The starting design is a nanobody directed at the ferredoxin subunit of a bacterial phenylpropionate dioxygenase.

Target sequence: MTWIRACEIDAVDDGEATVLQRSPEPPVAVFNVGGEFFATDDTCTHDNYSLADGYIDDEVVECPLHMAKFCIRTGKVLSPPATRGLTSYPVKVEDGAVYVDV

Starting nanobody: QVQLVESGGGLVQAGGSLRLSCGASGTISDFDYTGWYRQASGKQRELVASISRSGRTRYADSVKGRFTISRDNAKNTVYLQMNSLKPEDTAVYYCKALDYRDGEVYRYWGQGTQVTVSS

Predicted starting complex, target first:
């Protein structure tokens, strides 16, 4: 359990996402949905594209390559072609910054 | 618990203006996010406008240039100024607020106010 500072709260607008880069661990996508922040694996489980670059509609992100859809809140697969979900990470906001528990 | 109360809705002719108010029983300047959403009959709720703690705003494409969200901390109120109203703006308008405190997120919704735009 390790809280990592991902971004300032105002750095990611409503309906947008950013990437928390990690090394050697895979990157984490951080989403702003209606002012609420969520974090999942950034790598689509069907292909290796970044979900932070995906199409975001409410709590759903669509991978830009093959239209796989995932629930941003839970990481669950919502549509083919993906069959495996994403890891969802706890998030907290403190002192104007978003932290992710990786 | 914080309560949000919307007001300012009503019937207005196309081309007219309304100003919606969202009052809070708590201190509205402490909210990290305040947003106006609307739901037309038979449709999904959609974001209309939002304002962050630092004052960054976002608007739905359908209302850009016509609607303005603002926050007045002295009056403990968030406003939605709606100009050049169209019949397609007819909906129930809801205020939403988020408060991040002590590692928790608190989400608040108002009861809604009806806006009806006649041609």

All structures and binding effects described here are computed, and none is measured. Numbering runs sequentially along each chain, with no antibody scheme.

The nanobody sits on an acidic patch of loops and strands. In CDR1, D32 rests on the target's I9, while Y33 lies over the target's D14, G34 and G35 and hydrogen-bonds to D14. In CDR2, S54, R56 and R58 make polar contacts with the target's D10, D13 and D14, respectively.

In CDR3, K96 hydrogen-bonds to the backbone of the target's G34, L98 lies against its G35 and E36, and Y100 reaches its I9 and V93. R107 forms a salt bridge with the target's E36. Each variant is built on, and compared with, the best design so far, called the template.

Y100W, in CDR3, is predicted to bind far worse. Besides its nonpolar contacts, the tyrosine hydrogen-bonds to the target backbone at G35 and F37. Tryptophan is bulkier and has no hydroxyl, so it may not fit this site, though the variant yields no reliable pose to inspect.

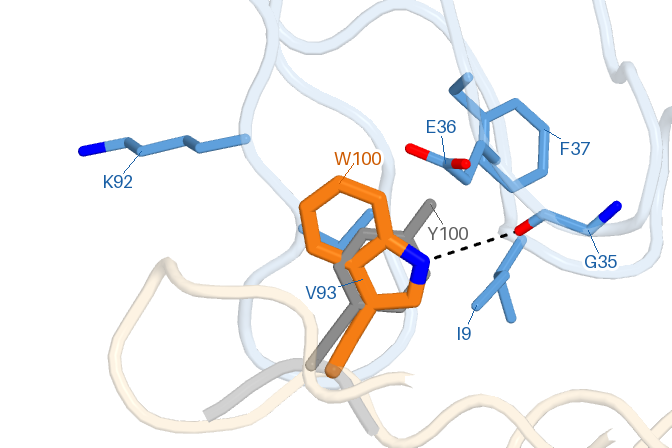
Y100W beside the target's I9, G35, F37 and V93, with the old side chain gray, the new one orange and target residues blue. Only one of the repeated predictions is pictured each time, with dashes for its possible hydrogen bonds; the text goes by what most predictions agree on, which may be fewer bonds.

L98V ranks better and becomes the template. The shorter side chain keeps leucine's contact with the target's G35 but gives up E36. Elsewhere, binder R56 gains a hydrogen bond to the target's D10 backbone, while Y100 loses its contacts with the target's I9 and G35. A compact residue may sit more easily against this glycine-rich turn, but the mixed changes give no clear explanation.

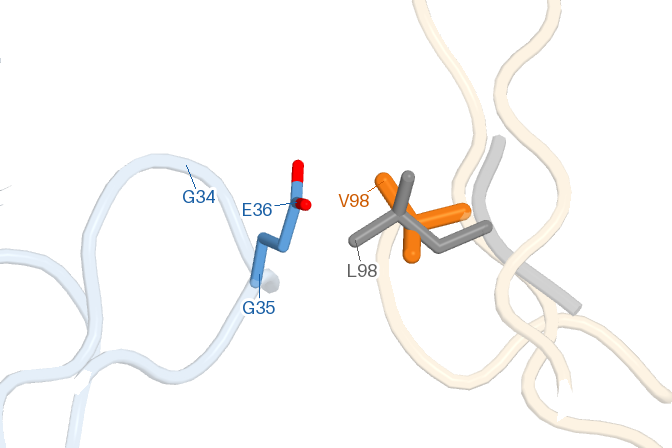
L98V with the target's G34, G35 and E36.

With V105A, also in CDR3, computed binding goes up, and the mutation is kept. Alanine touches the target's E36 just as valine does. The new contact appears nearby, a backbone-to-backbone hydrogen bond between binder G103 and the target's V93. Trimming the side chain may let the loop settle against that strand.

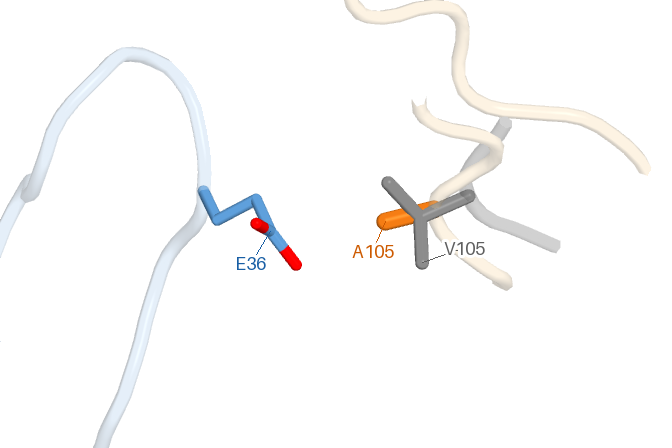
V105A with the target's E36.

D32Y/S52N/S54N, spanning CDR1 and CDR2, brings a predicted gain and is carried forward. Where aspartate only rests on the target's I9, Y32 packs against I9, G35 and F37 and hydrogen-bonds to the target's N32 and I9 backbone. Both serines merely graze the target's D10 in the template, whereas N52 hydrogen-bonds to its D13 and N54 leans on D10.

Binder R53 also gains a salt bridge to the target's D10, and Y100 recovers its lost contacts, although A105 leaves the target's E36. Removing a negative charge from an acidic patch plausibly helps, but no single mutation can take the credit.

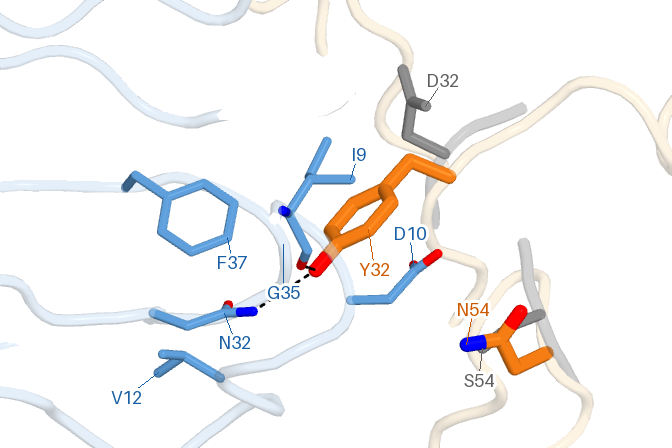
D32Y and S54N with the target's I9, D10, N32, G35 and F37.

Y33F leaves computed binding about the same, so the template keeps its tyrosine. Phenylalanine still covers the target's D14, G34 and G35 but cannot hydrogen-bond to D14. The ring therefore seems to matter more than the hydroxyl. Glycines leave the backbone exposed, offering a surface for a flat side chain.

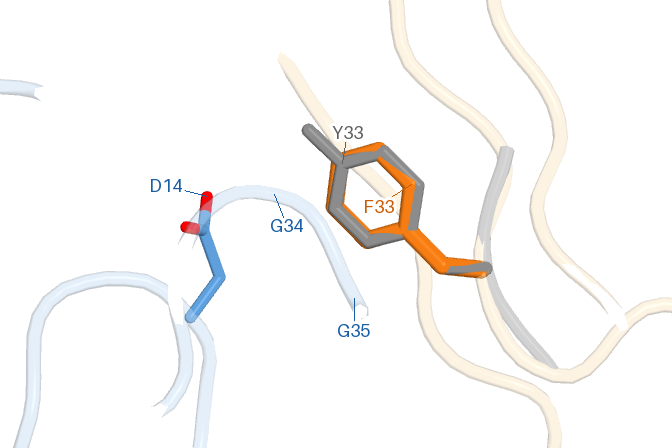
Y33F with the target's D14, G34 and G35.

S50K/R58Y/V98T is computed to be strongly unfavorable. In the template, S50 hydrogen-bonds to the target's D14, R58 forms a salt bridge with it, and V98 touches the target's G35 and E36. The variant has no dependable pose. Crowding by lysine, loss of the arginine and a more polar residue 98 are all possible causes.

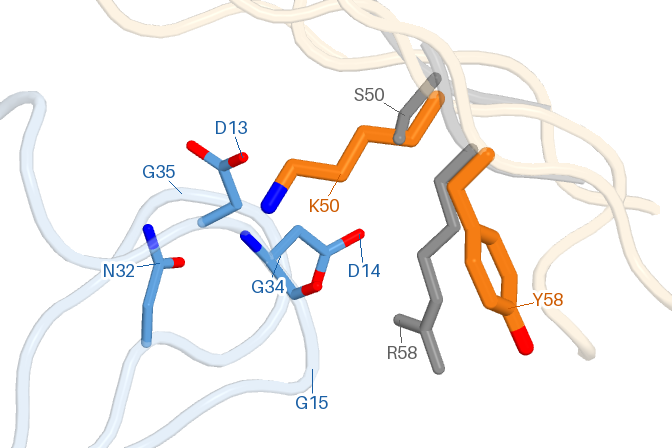
S50K and R58Y, laid onto the template's pose, near the target's D13, D14 and G34.

Y33H ranks worse. Like phenylalanine, histidine stays over the target's D14, G34 and G35 without the hydrogen bond, and binder V98 also slips off the target's E36. Since phenylalanine is tolerated, the missing bond is an unlikely explanation by itself. A smaller, more polar ring probably covers this surface less well.

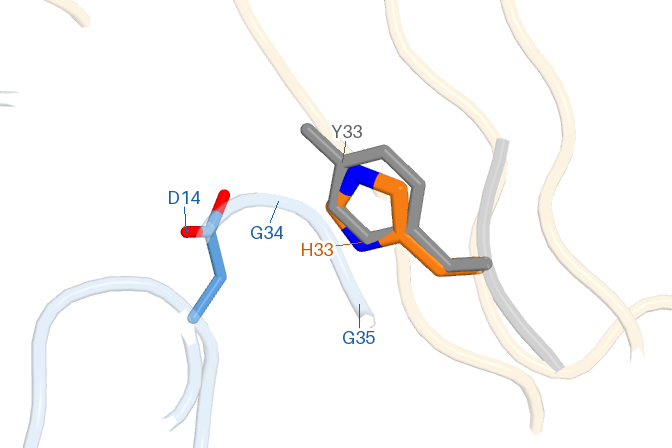
Y33H with the target's D14, G34 and G35.

For Y100R, computed binding goes down sharply. The template's tyrosine packs among the target's I9, F37 and V93 and hydrogen-bonds to the backbone there, while the arginine variant cannot be placed with confidence. The target is acidic overall, but this spot is largely nonpolar and probably accommodates a charge poorly.

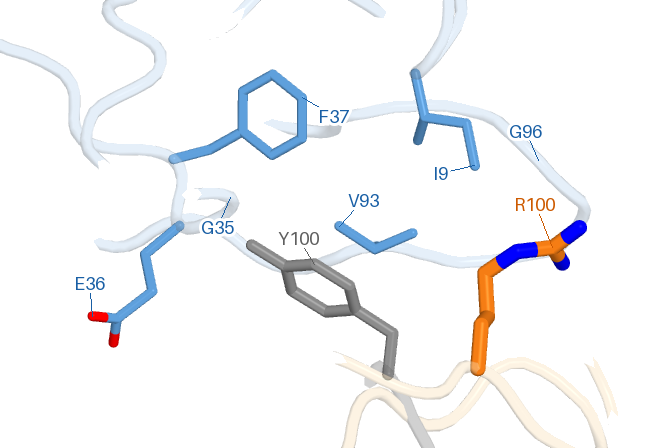
Y100R with the target's I9, G35, F37 and V93.

R56H, in CDR2, makes little predicted difference and is not adopted. Arginine forms a salt bridge with the target's D13 and a hydrogen bond to its D10 backbone. Histidine instead hydrogen-bonds to D13 and rests against it, suggesting that a polar partner for this aspartate can serve without a full charge.

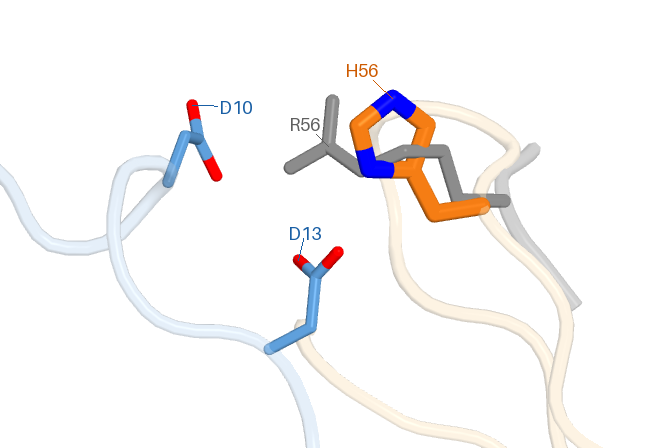
R56H with the target's D10 and D13.

Y33R/R58M/Y100L produces a large predicted loss. It removes the ring over the target's G34 and G35, the salt bridge to its D14, and the tyrosine bonded to its G35 and F37 backbone. No credible pose emerges. Given the earlier changes at binder position 100, Y100L is a suspect, but its share cannot be separated out.

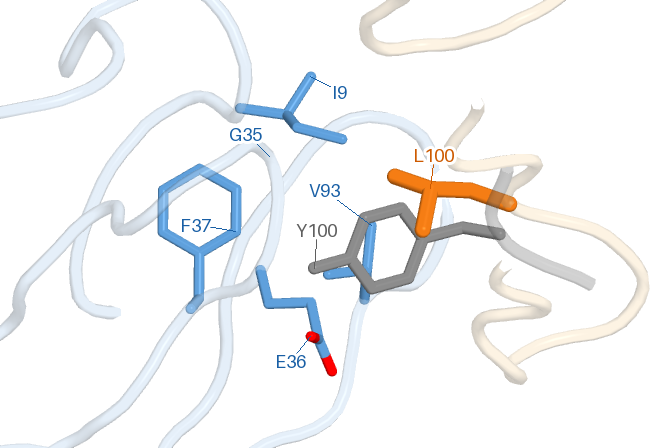
Y100L, laid onto the template's pose, with the target's I9, F37 and V93.

G103D, in CDR3, is predicted to bind worse. Glycine's backbone hydrogen bond to the target's V93 disappears, and the aspartate presses against the target's E94, bringing negative charges together. Binder K96 gains a salt bridge to the target's E36, but Y33 and R56 lose hydrogen bonds and V98 loses some packing. Repulsion and reduced backbone freedom may both disturb the fit.

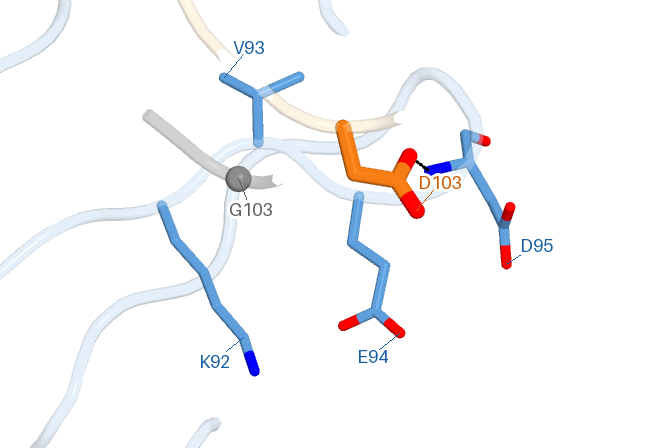
G103D with the target's K92, V93, E94 and D95.

Y33P/V98R/G103R ranks far worse. The template uses Y33 and V98 to cover the target's turn around G35, and G103 to bond with its V93. Proline removes the aromatic ring and restricts the backbone, while the arginines put long charged chains where small residues sit. Without a trustworthy pose, these remain only candidate explanations.

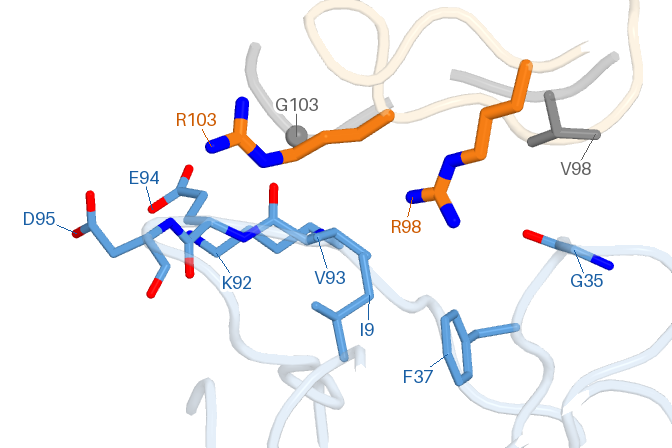
V98R and G103R, laid onto the template's pose, near the target's G35, V93 and E94.

Y32V is computed to be roughly neutral, and the template stands. Valine keeps the packing on the target's I9 and G35 but loses F37 and the tyrosine's hydrogen bonds. Neighboring contacts shift: binder N52 trades its hydrogen bond to the target's D13 for one to the D14 backbone, R53 reaches the target's I9, and Y33 loses its hydrogen bond. Nonpolar cover for I9 may be most of what this position needs.

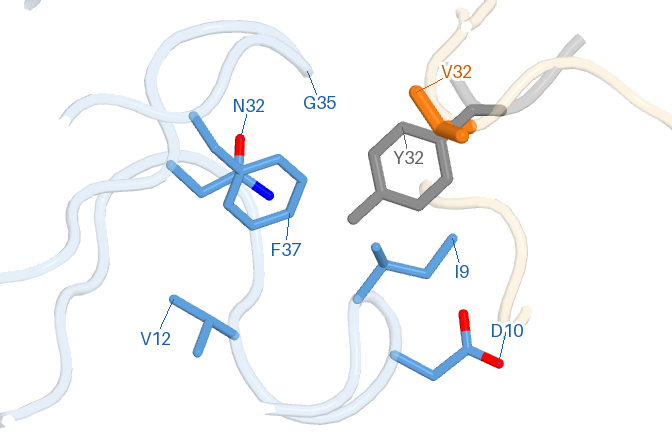
Y32V with the target's I9, N32, G35 and F37.

With Y100N, the predicted loss is large. Asparagine still touches the target's I9 and V93, but loses the packing on F37 and the backbone hydrogen bonds at G35 and F37. Binder Y33 and R56 lose hydrogen bonds too, and new contacts from Y32 and K96 do not appear to compensate. Asparagine is probably too short to fill the site.

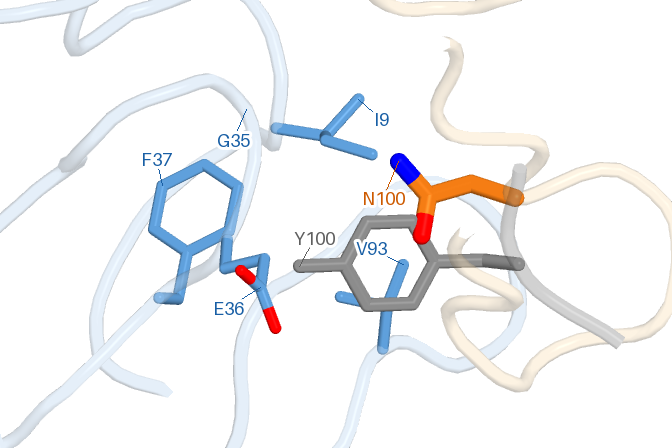
Y100N with the target's I9, G35, F37 and V93.

Y100S is likewise predicted to bind far worse. Serine touches the target's V93 and hydrogen-bonds to its backbone, but reaches none of tyrosine's other partners. Binder Y32 also exchanges its hydrogen bonds for one to the target's G35 backbone. A hydroxyl alone seems insufficient without a ring to fill the space and hold it in position.

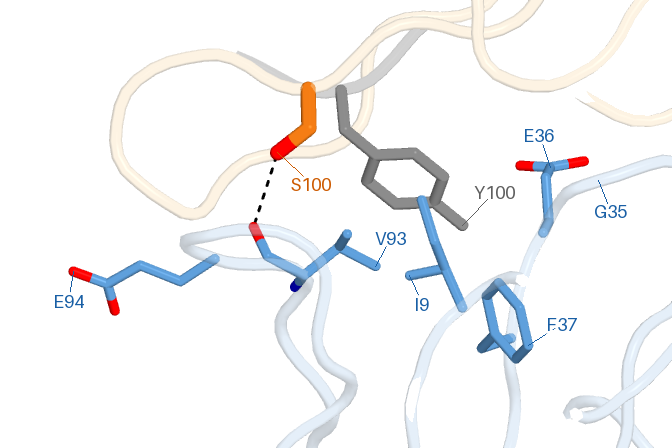
Y100S with the target's I9, G35, F37 and V93.

R56W is computed to be unfavorable. Tryptophan only brushes the target's D10 and D13, losing arginine's hydrogen bond and salt bridge. Histidine, which is tolerated here, keeps a hydrogen bond to D13, so the likely problem is the loss of polar contact with that aspartate.

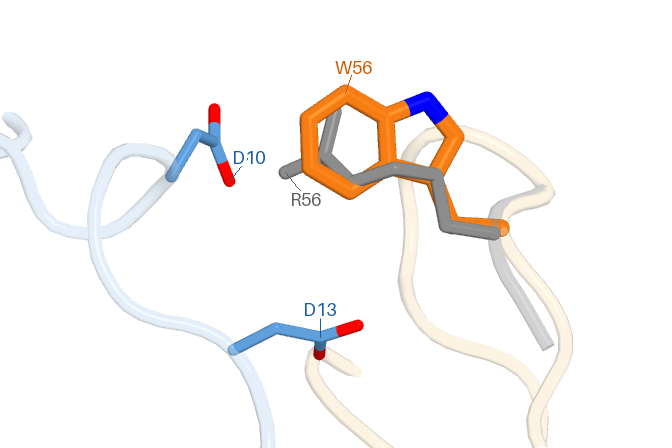
R56W with the target's D10 and D13.

For Y33H/R58K/K96L, computed binding drops steeply. H33 keeps its packing but loses the hydrogen bond to the target's D14, K58 touches D14 without arginine's salt bridge, and L96 cannot donate lysine's hydrogen bond to the target's G34 backbone. Y33H alone costs less, which suggests that one or both of the other mutations add to the loss.

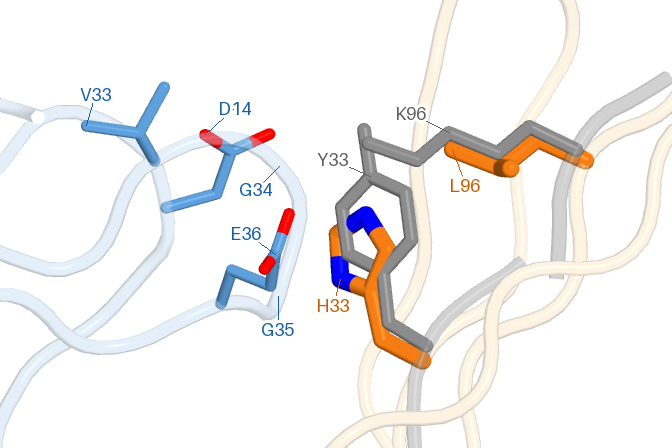
Y33H and K96L with the target's D14, G34 and G35.

R107K, in CDR3, ranks about level with the template and is not kept. Lysine preserves both the packing and the salt bridge with the target's E36, and it remains near the like-charged R73 of the target. Either positive side chain appears to serve.

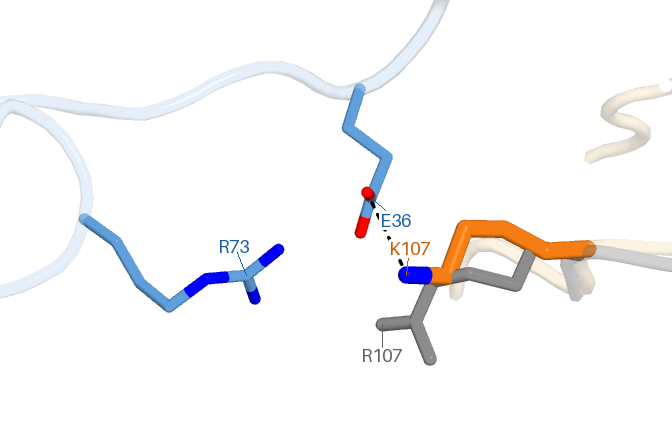
R107K with the target's E36 and R73.

The best design overall carries D32Y/S52N/S54N/L98V/V105A. It is predicted to bind far better than the starting nanobody, with moderate confidence in the modelled interface.

Final nanobody: QVQLVESGGGLVQAGGSLRLSCGASGTISDFYYTGWYRQASGKQRELVASINRNGRTRYADSVKGRFTISRDNAKNTVYLQMNSLKPEDTAVYYCKAVDYRDGEAYRYWGQGTQVTVSS

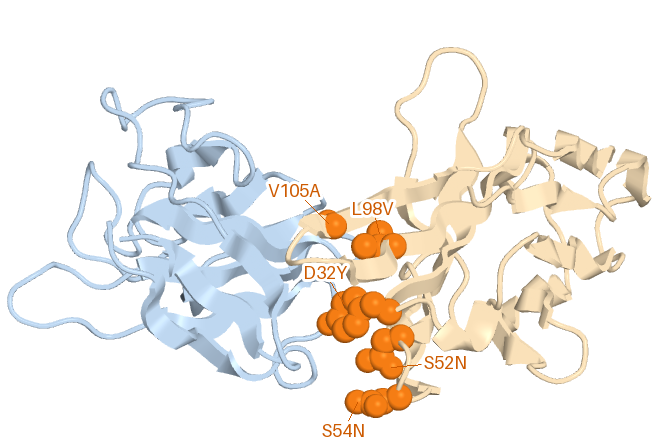
The final complex, with the target pale blue, the binder pale orange and the side chains that differ from the start as orange spheres.

The predictions favor a binder that covers this target's nonpolar patch and glycine-rich turn while offering polar partners to the surrounding acids. The strictest requirement is tyrosine at binder position 100, packed among the target's I9, F37 and V93 and hydrogen-bonded to the backbone. Position 33 prefers tyrosine or phenylalanine over the target's G34 and G35, and position 32 accepts tyrosine or valine against its I9. CDR3 fares best with compact residues: V98, G103 and A105.

Around that core, the predictions favor arginine or histidine at position 56 for the target's D13, and arginine or lysine at 107 for its E36. The asparagines at 52 and 54 are worth retaining, as are S50, R58 and K96, though all were tested only in combinations. The changes to avoid are replacing Y100, placing histidine at 33 or tryptophan at 56, and putting an acid at 103 beside the target's E94.